Engineer: The target is baseplate assembly protein GpW from an Enterobacterales prophage: MSTGYTGMNHAGYGTLTDIDHLNQSITDIILTPEGSRVMRREYGSNLPALLDSPANEITRLRCMSAAVIAITRWEPRVAINSVDLTWRNNGSAVLSMSYLIVSTMQSASISVDIQGGKDADN

The starting antibody Fv is: VH: QVQLLESGGKLVKPGGSLRLSCAASGFTFSDYSMIWIRQAPGKGLEWISYIDKKGTLTIYADSLMGRFTISRDNAKNSLYLQMNSLRTEDTAVYYCARVSGQYEDGEPTAYIVDHWGQGTLVTVSS VL: DIVMTQSPLSLPVTPGEPASISCRSSQSLVTSNGDNSLEWYLQKPGQSPQLLIYLASNRASGVPDRFSGSGSGTDFTLKISRVEAEDAGVYYCMQLYYVPITFGGGTKVEIK

The predicted pose of the binder on its target:
């Protein structure tokens, strides 16, 4: 019956500190290369490795897919609403994502700067 | 001396767009999270949005229905609010405010809104 | 949303007399480390809000010691021991622990 009220009532109230910690977890998953953790070799994303590739539309779509796969696997507390990747002039990229926190039904957005470390294939 | 100065408020028609700015000085802007709050004429205070100190996390009040976007440029010591699809009920004085963190062992334990700007008036009217 | 209920809505006060303002939250504002995450503000006529009290009981820098905050959990009080003419305005409580951030409805203090 509630037409615009349902977002907060189903899971209770989230705290700002909890949301900040969740943001840190998402950032860590994105920025951690798969295979780089001794105790958890599968943890992370393929996104850092993909940024060694040319900055083109195919690479952009692969990066976005890698982010979705990694977040879905390693951060079950969120449901991804949208993801986008924008190339920067300096060879880096910005991954933008909006998501819903499943337990509280609150929405948040994150922007992660991702450094490729070098020019694409030149 | 901490100073926050909002600008960009003006008269706009319903359905229009407007970008507000908040210029920060007297402190290291990149060390602080920021919020926007508004106050309709003769009414109380309403929180609009939050952005963390690096600009990586943003949160909005549900009542905005995705119409507003908060952003910051730490190199320019500036906070922004992009407002789209404006409605008459968006008529208000808009304040930016600084959020201080209380930390224990590198973890935030509490947040404090410790300084407010002077406000900028947005009027949405046909 | 956490509802912040202030009383009274209007408070006429004779200069030199004490004033007391109540704020009640719909849920406890005690943080994990035991702090009460509640702030008090004064908005003087024609001005932006200014911080008076943070974490329920700590006076902000430059705030006269006639202002004091107390309370815990869900019930909070702002006291002014001797009201001065410059204290006129609207007082707000605010919680910043839960999202969304919410304010009380305000208490207008008028000097008689």
């Amino acid at each position: 019956m509630s037409t615009g009220y349902t977002g907060m009532n189903h899971a209770g109230y989230g705290t700002l500190t909890d949301i900040d910690h969740l943001n840190q977890s998402i950032t860590d998953i994105i920025l951690t290369p798969e295979g780089s953790r001794v105790m958890r070799r599968e943890y992370g994303s393929n996104l850092p490795a993909l940024l060694d590739s040319p900055a083109n539309e195919i690479t952009r779509l692969r990066c976005m897919s890698a982010a979705v796969i990694a977040i879905t696997r390693w951060e079950p507390r969120v449901a991804i609403n949208s993801v986008d990747l924008t190339w920067r002039n300096n060879g880096s990229a910005v991954l933008s994502m909006s998501y819903l926190i499943v337990s509280t039904m609150q929405s948040a957005s994150i922007s992660v700067d991702i450094q490729g470390g070098k020019d694409a294939d030149n | 001396q901490v100073q926050l100065l909002e600008s960009g408020g003006k008269l706009v028609k319903p359905g229009g767009s407007l970008r507000l700015s908040c210029a920060a000085s007297g402190f290291t802007f990149s060390d602080y999270s920021m919020i926007w709050i508004r106050q309709a004429p003769g009414k109380g205070l309403e929180w609009i949005s939050y952005i963390d100190k690096k600009g990586t996390l943003t949160i909005y009040a549900d009542s905005l229905m995705g119409r507003f976007t908060i952003s910051r440029d730490n190199a320019k010591n500036s906070l922004y609010l992009q407002m789209n699809s404006l409605r008459t009920e968006d008529t208000a004085v808009y304040y930016c405010a600084r959020v201080s963190g209380q930390y224990e062992d590198g973890e935030p334990t509490a947040y404090i809104v410790d300084h407010w700007g002077q406000g900028t008036l947005v009027t949405v009217s046909s | 949303d956490i509802v912040m209920t202030q009383s009274p809505l209007s408070l006429p006060v004779t200069p030199g007399e004490p004033a007391s303002i109540s704020c009640r939250s719909s849920q406890s504002l005690v943080t994990s480390n035991g702090d009460n995450s509640l702030e008090w503000y004064l908005q003087k006529p024609g001005q932006s809000p200014q911080l008076l009290i943070y974490l329920a009981s700590n006076r902000a820098s430059g705030v006269p010691d006639r202002f004091s905050g107390s309370g815990s959990g869900t019930d909070f009080t702002l006291k002014i021991s001797r009201v001065e003419a410059e204290d006129a305005g609207v007082y707000y409580c605010m919680q910043l622990y839960y999202v969304p951030i919410t304010f009380g409805g305000g208490t207008k203090v008028e000097i008689k």

Analyst: All structures and binding outcomes here are computed predictions, not laboratory measurements.

Engineer: Numbering each chain sequentially, with H: and L: for the antibody's heavy and light chains, what does leucine in place of H:Thr56 do?

Analyst: It is predicted to bind far worse. This CDR-H2 threonine hydrogen-bonds to target Asn23 and pairs backbones with target Ser111. The mutant cannot be placed reliably, though the missing hydroxyl is a plausible cause.

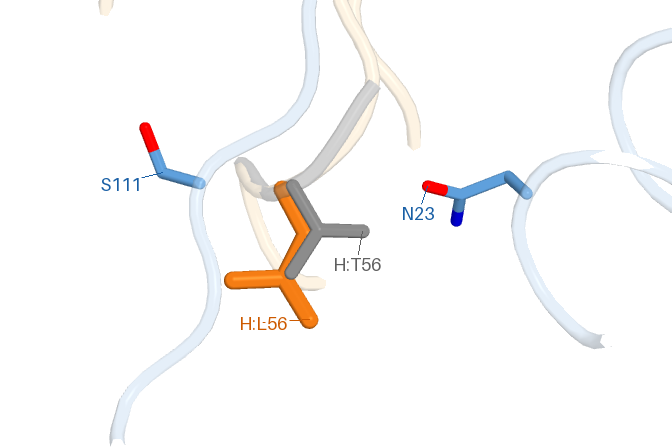
Leucine in place of H:Thr56, with the old side chain gray, the new one orange, and target Asn23 and Ser111 blue. Only one of the repeated predictions is pictured each time, with dashes for its possible hydrogen bonds; only those that persist from model to model count as bonds in the text.

Engineer: And methionine in place of H:Ile59, with serine in place of L:Val99?

Analyst: That pair is predicted to bind worse. Methionine still rests against target Ile19. Serine, in CDR-L3, keeps valine's backbone hydrogen bonds but loses its contact with that isoleucine. Reduced hydrophobic cover may be responsible, although neither swap is isolated.

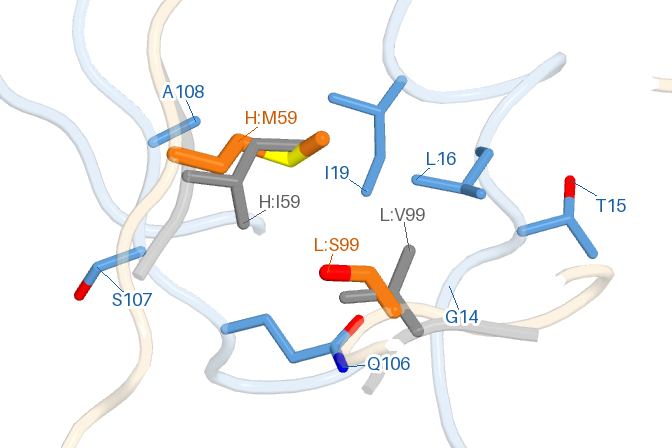
Serine in place of L:Val99 and methionine in place of H:Ile59, with target Gly14, Leu16, Ile19 and Gln106.

Engineer: What about asparagine in place of H:Asp52?

Analyst: This mutant is predicted to bind better and becomes the current lead. The CDR-H2 aspartate sits near target Asp20, another negative charge. Asparagine, similar in size but neutral, only grazes target Asp20 and Asn23, so relief of repulsion is the likely benefit. The H:Thr56 backbone also gains a hydrogen bond to target Asn23.

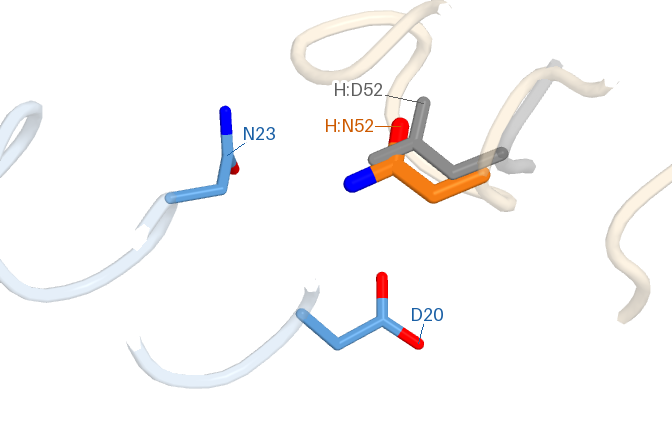
Asparagine in place of H:Asp52, with target Asp20 and Asn23.

Engineer: How about serine in place of H:Lys53, arginine in place of H:Glu104 and methionine in place of L:Leu96?

Analyst: The combination is predicted to bind better, so all three join the current lead. Neither heavy-chain position touches the target steadily, before or after. In CDR-L3, the longer, flexible methionine settles against target Leu16, which leucine only brushes. That may help, though credit cannot be assigned, and H:Tyr50 loses a hydrogen bond to target Asp20.

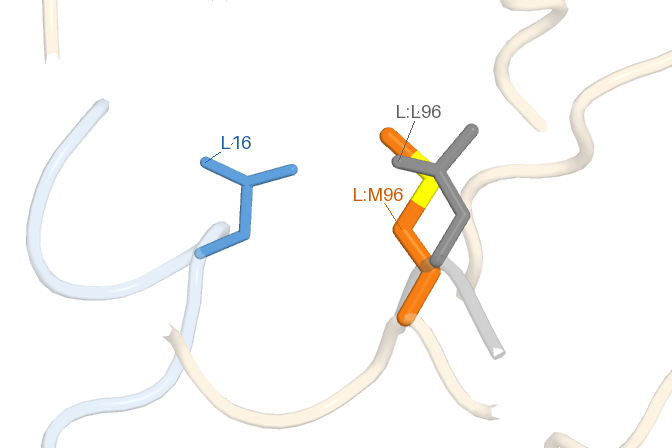
Methionine in place of L:Leu96, with target Leu16.

Engineer: What comes of glutamine in place of H:Thr58 and glycine in place of H:Gln102?

Analyst: The mutant is predicted to bind better, and both swaps carry forward. Glutamine keeps the backbone pairing with Ser109 on the target's strand, adding packing there and a hydrogen bond to target Ser111, presumably through its longer reach. Position 102 in CDR-H3 makes no lasting contact either way, but neighbouring H:Tyr103 now meets target His21, and H:Tyr50 regains its bond to target Asp20. Either swap could contribute.

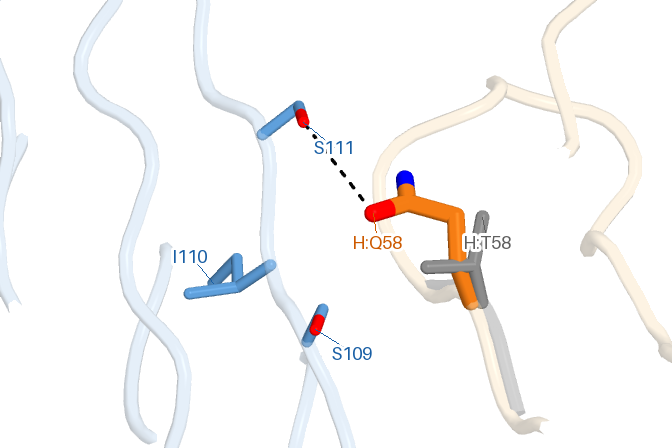
Glutamine in place of H:Thr58, with target Ser109, Ile110 and Ser111.

Engineer: And serine in place of H:Asn52, threonine in place of H:Gln58 and leucine in place of L:Met96?

Analyst: Against the current lead, it is predicted to bind far worse. The two reversions give up glutamine's added strand contacts and methionine's fit against target Leu16, while serine only skims target Asp20. The antibody also shifts on the target, so the blame cannot be divided.

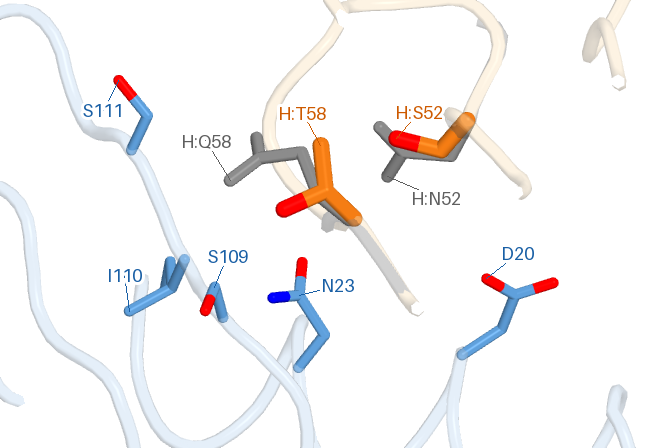
Threonine in place of H:Gln58 and serine in place of H:Asn52, with target Asp20, Asn23, Ser109 and Ser111.

Engineer: What about glutamate in place of H:Leu57 and histidine in place of L:Tyr98?

Analyst: This one is predicted to bind far worse. In the current lead, the leucine lies across Ile19, Asp20 and Asn23 of the target's helix, and the tyrosine against target Tyr13 and Thr15. Glutamate might repel that aspartate, but there is no dependable structure to inspect.

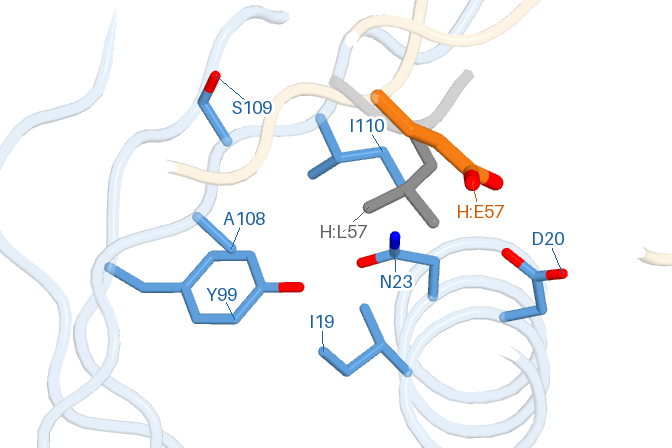
Glutamate in place of H:Leu57, with target Ile19, Asp20 and Asn23.

Engineer: And histidine in place of H:Leu57, with leucine in place of H:Tyr111?

Analyst: It too is predicted to bind far worse, and its placement is uncertain. The CDR-H3 tyrosine covers target Leu16 and Thr17 and hydrogen-bonds to target Asp20. Leucine's side chain cannot make that bond, and the more polar histidine may suit the helix face poorly.

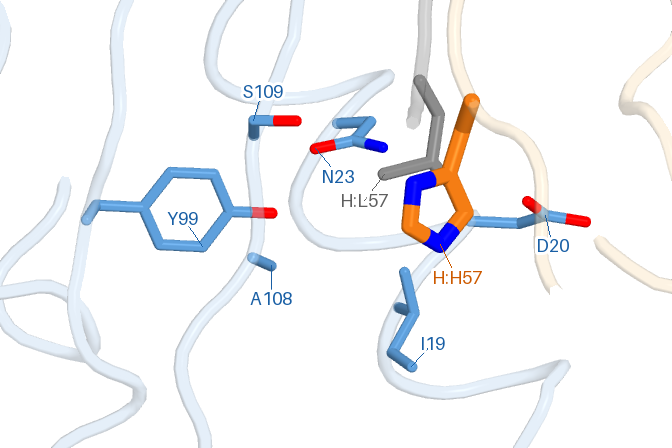
Histidine in place of H:Leu57, with target Ile19, Asp20 and Asn23.

Engineer: What happens with glycine in place of H:Leu57 and valine in place of H:Tyr111?

Analyst: The pair is predicted to bind far worse. Glycine scarcely reaches target Asn23, and valine hardly meets target Leu16. Both seem too small to cover the helix as leucine and tyrosine do.

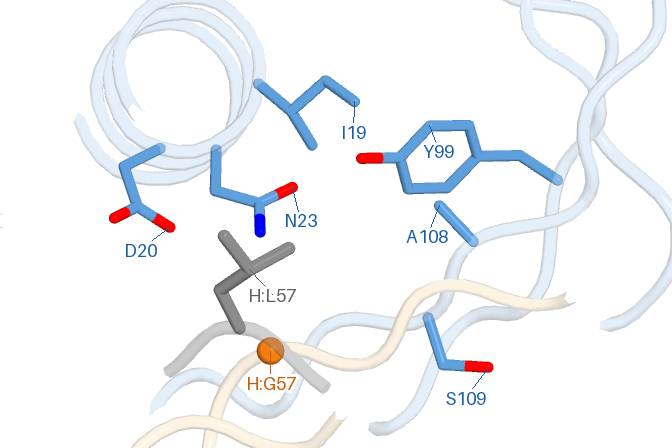
Glycine in place of H:Leu57, with target Ile19, Asp20 and Asn23.

Engineer: How do asparagine in place of H:Tyr50, glutamine in place of H:Thr56 and glutamate in place of H:Leu57 fare?

Analyst: That mutant is predicted to bind far worse. Asparagine loses tyrosine's bond to target Asp20 and most of its contact with target Leu16. Glutamine bonds to target Asp113 instead of Asn23. Glutamate does bond to target Asn23, but brings negative charge beside target Asp20. The new bonds apparently cannot offset these costs.

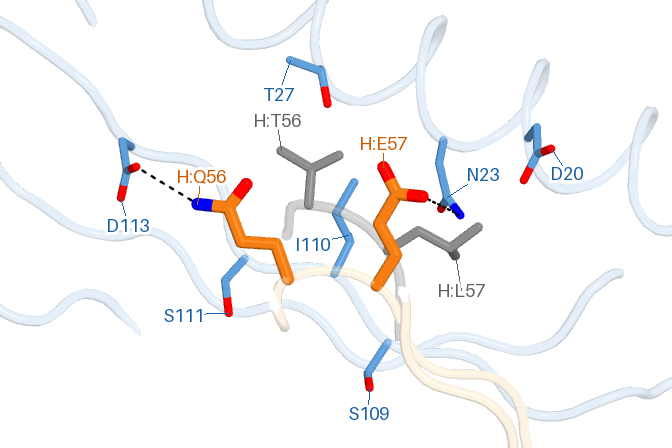
Glutamate in place of H:Leu57 and glutamine in place of H:Thr56, with target Asp20, Asn23, Ser111 and Asp113.

Engineer: What about leucine in place of H:Tyr111 alone?

Analyst: Even alone, it is predicted to bind far worse. Leucine retains contact with target Leu16 but loses target Thr17 and the bond to target Asp20, which H:Tyr50 also releases. Hydrophobicity by itself appears insufficient here.

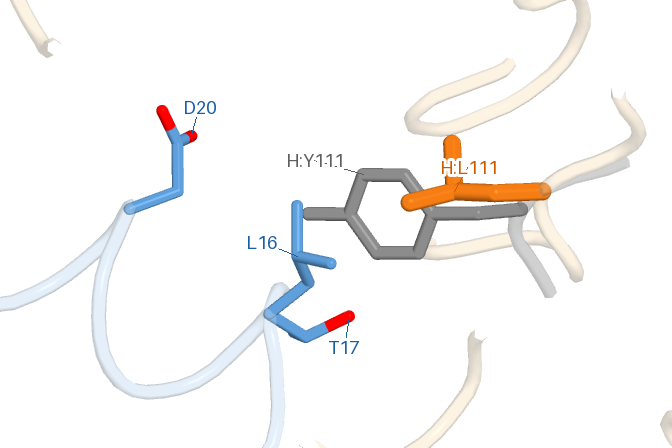
Leucine in place of H:Tyr111, with target Leu16, Thr17 and Asp20.

Engineer: And leucine in place of H:Tyr50, tyrosine in place of H:Leu57 and isoleucine in place of L:Met96?

Analyst: The trio is predicted to bind far worse. Leucine and isoleucine preserve packing against target Leu16, but position 50 loses its bond to target Asp20. The new tyrosine bonds to that aspartate and touches target Ile110, yet leaves target Ile19. Relocating a tyrosine may not reproduce its role, though the swaps' effects cannot be separated.

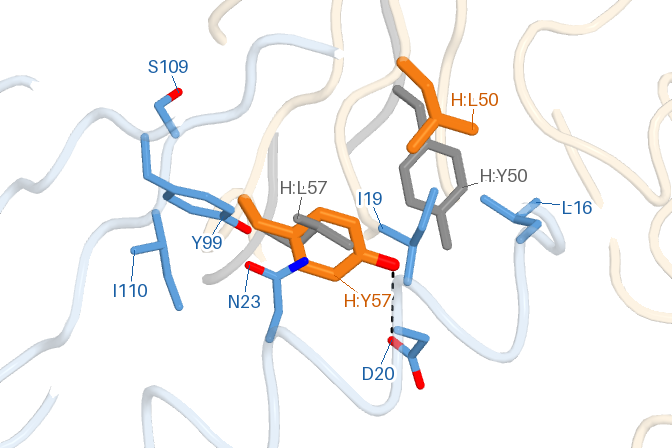
Tyrosine in place of H:Leu57 and leucine in place of H:Tyr50, with target Leu16, Ile19, Asp20 and Ile110.

Engineer: What does lysine in place of H:Tyr50 do?

Analyst: With lysine, the antibody is predicted to bind far worse. It still leans on target Leu16, but the bond to target Asp20 disappears, with no salt bridge replacing it. H:Thr56 and H:Gln58 also lose hydrogen bonds, suggesting that the ring helps seat CDR-H2.

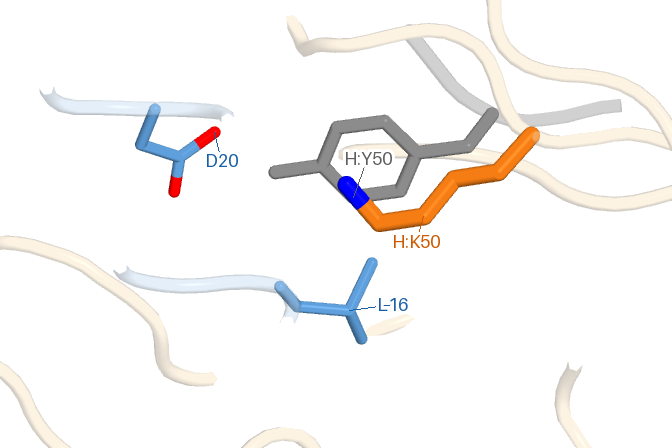
Lysine in place of H:Tyr50, with target Leu16 and Asp20.

Engineer: And glycine in place of H:Thr56, with alanine in place of H:Leu57?

Analyst: This pair is predicted to bind far worse. Glycine keeps the backbone pairing with target Ser111 but loses the bonds to target Asn23. Alanine touches that asparagine while missing target Ile19 and Asp20. Backbone pairing seems to need side-chain support.

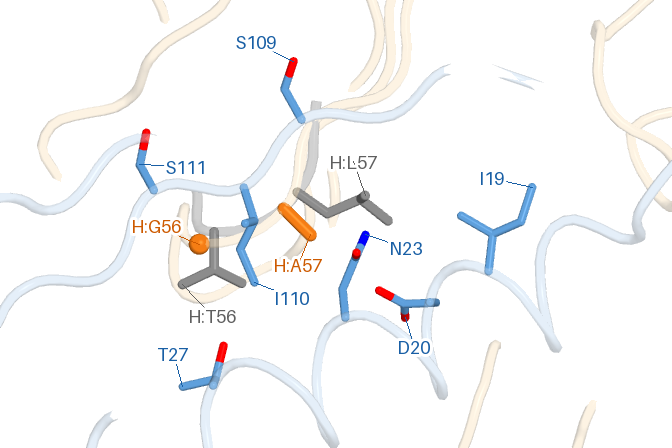
Alanine in place of H:Leu57 and glycine in place of H:Thr56, with target Ile19, Asp20, Asn23 and Ser111.

Engineer: Which design is best overall?

Analyst: The one carrying H:Asn52, H:Ser53, H:Gln58, H:Gly102, H:Arg104 and L:Met96. It is predicted to bind far better than the start, with a confidently modelled interface: VH: QVQLLESGGKLVKPGGSLRLSCAASGFTFSDYSMIWIRQAPGKGLEWISYINSKGTLQIYADSLMGRFTISRDNAKNSLYLQMNSLRTEDTAVYYCARVSGGYRDGEPTAYIVDHWGQGTLVTVSS VL: DIVMTQSPLSLPVTPGEPASISCRSSQSLVTSNGDNSLEWYLQKPGQSPQLLIYLASNRASGVPDRFSGSGSGTDFTLKISRVEAEDAGVYYCMQMYYVPITFGGGTKVEIK

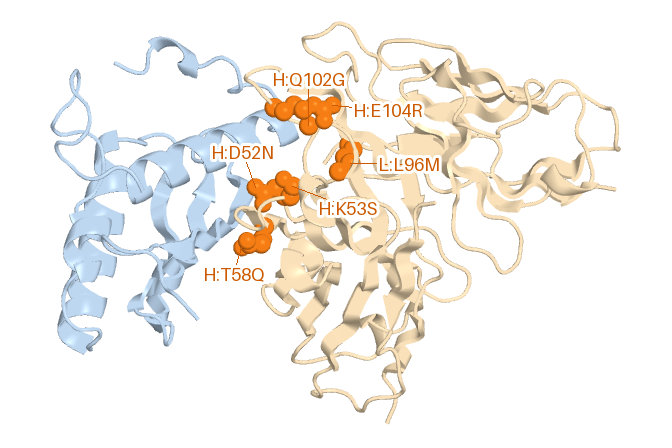
The whole final complex, target pale blue and antibody pale orange, with side chains that differ from the start as orange spheres.

Engineer: What does this target want from a binder?

Analyst: The predictions favor hydrophobic cover over target Leu16 and Ile19, supplied by H:Leu57, H:Ile59, L:Met96 and L:Val99, although these positions change only in combinations. Single swaps give firmer support to tyrosines at H:50 and H:111, which combine packing with hydrogen bonds to target Asp20, to neutral asparagine over aspartate at H:52, and to threonine at H:56, bonding to target Asn23. Along the target's strand, backbone pairing seems to benefit from a longer polar side chain such as H:Gln58. The predictions disfavor negative charge near target Asp20, replacing either of those tyrosines, and combinations that make H:Leu57 smaller, polar or aromatic.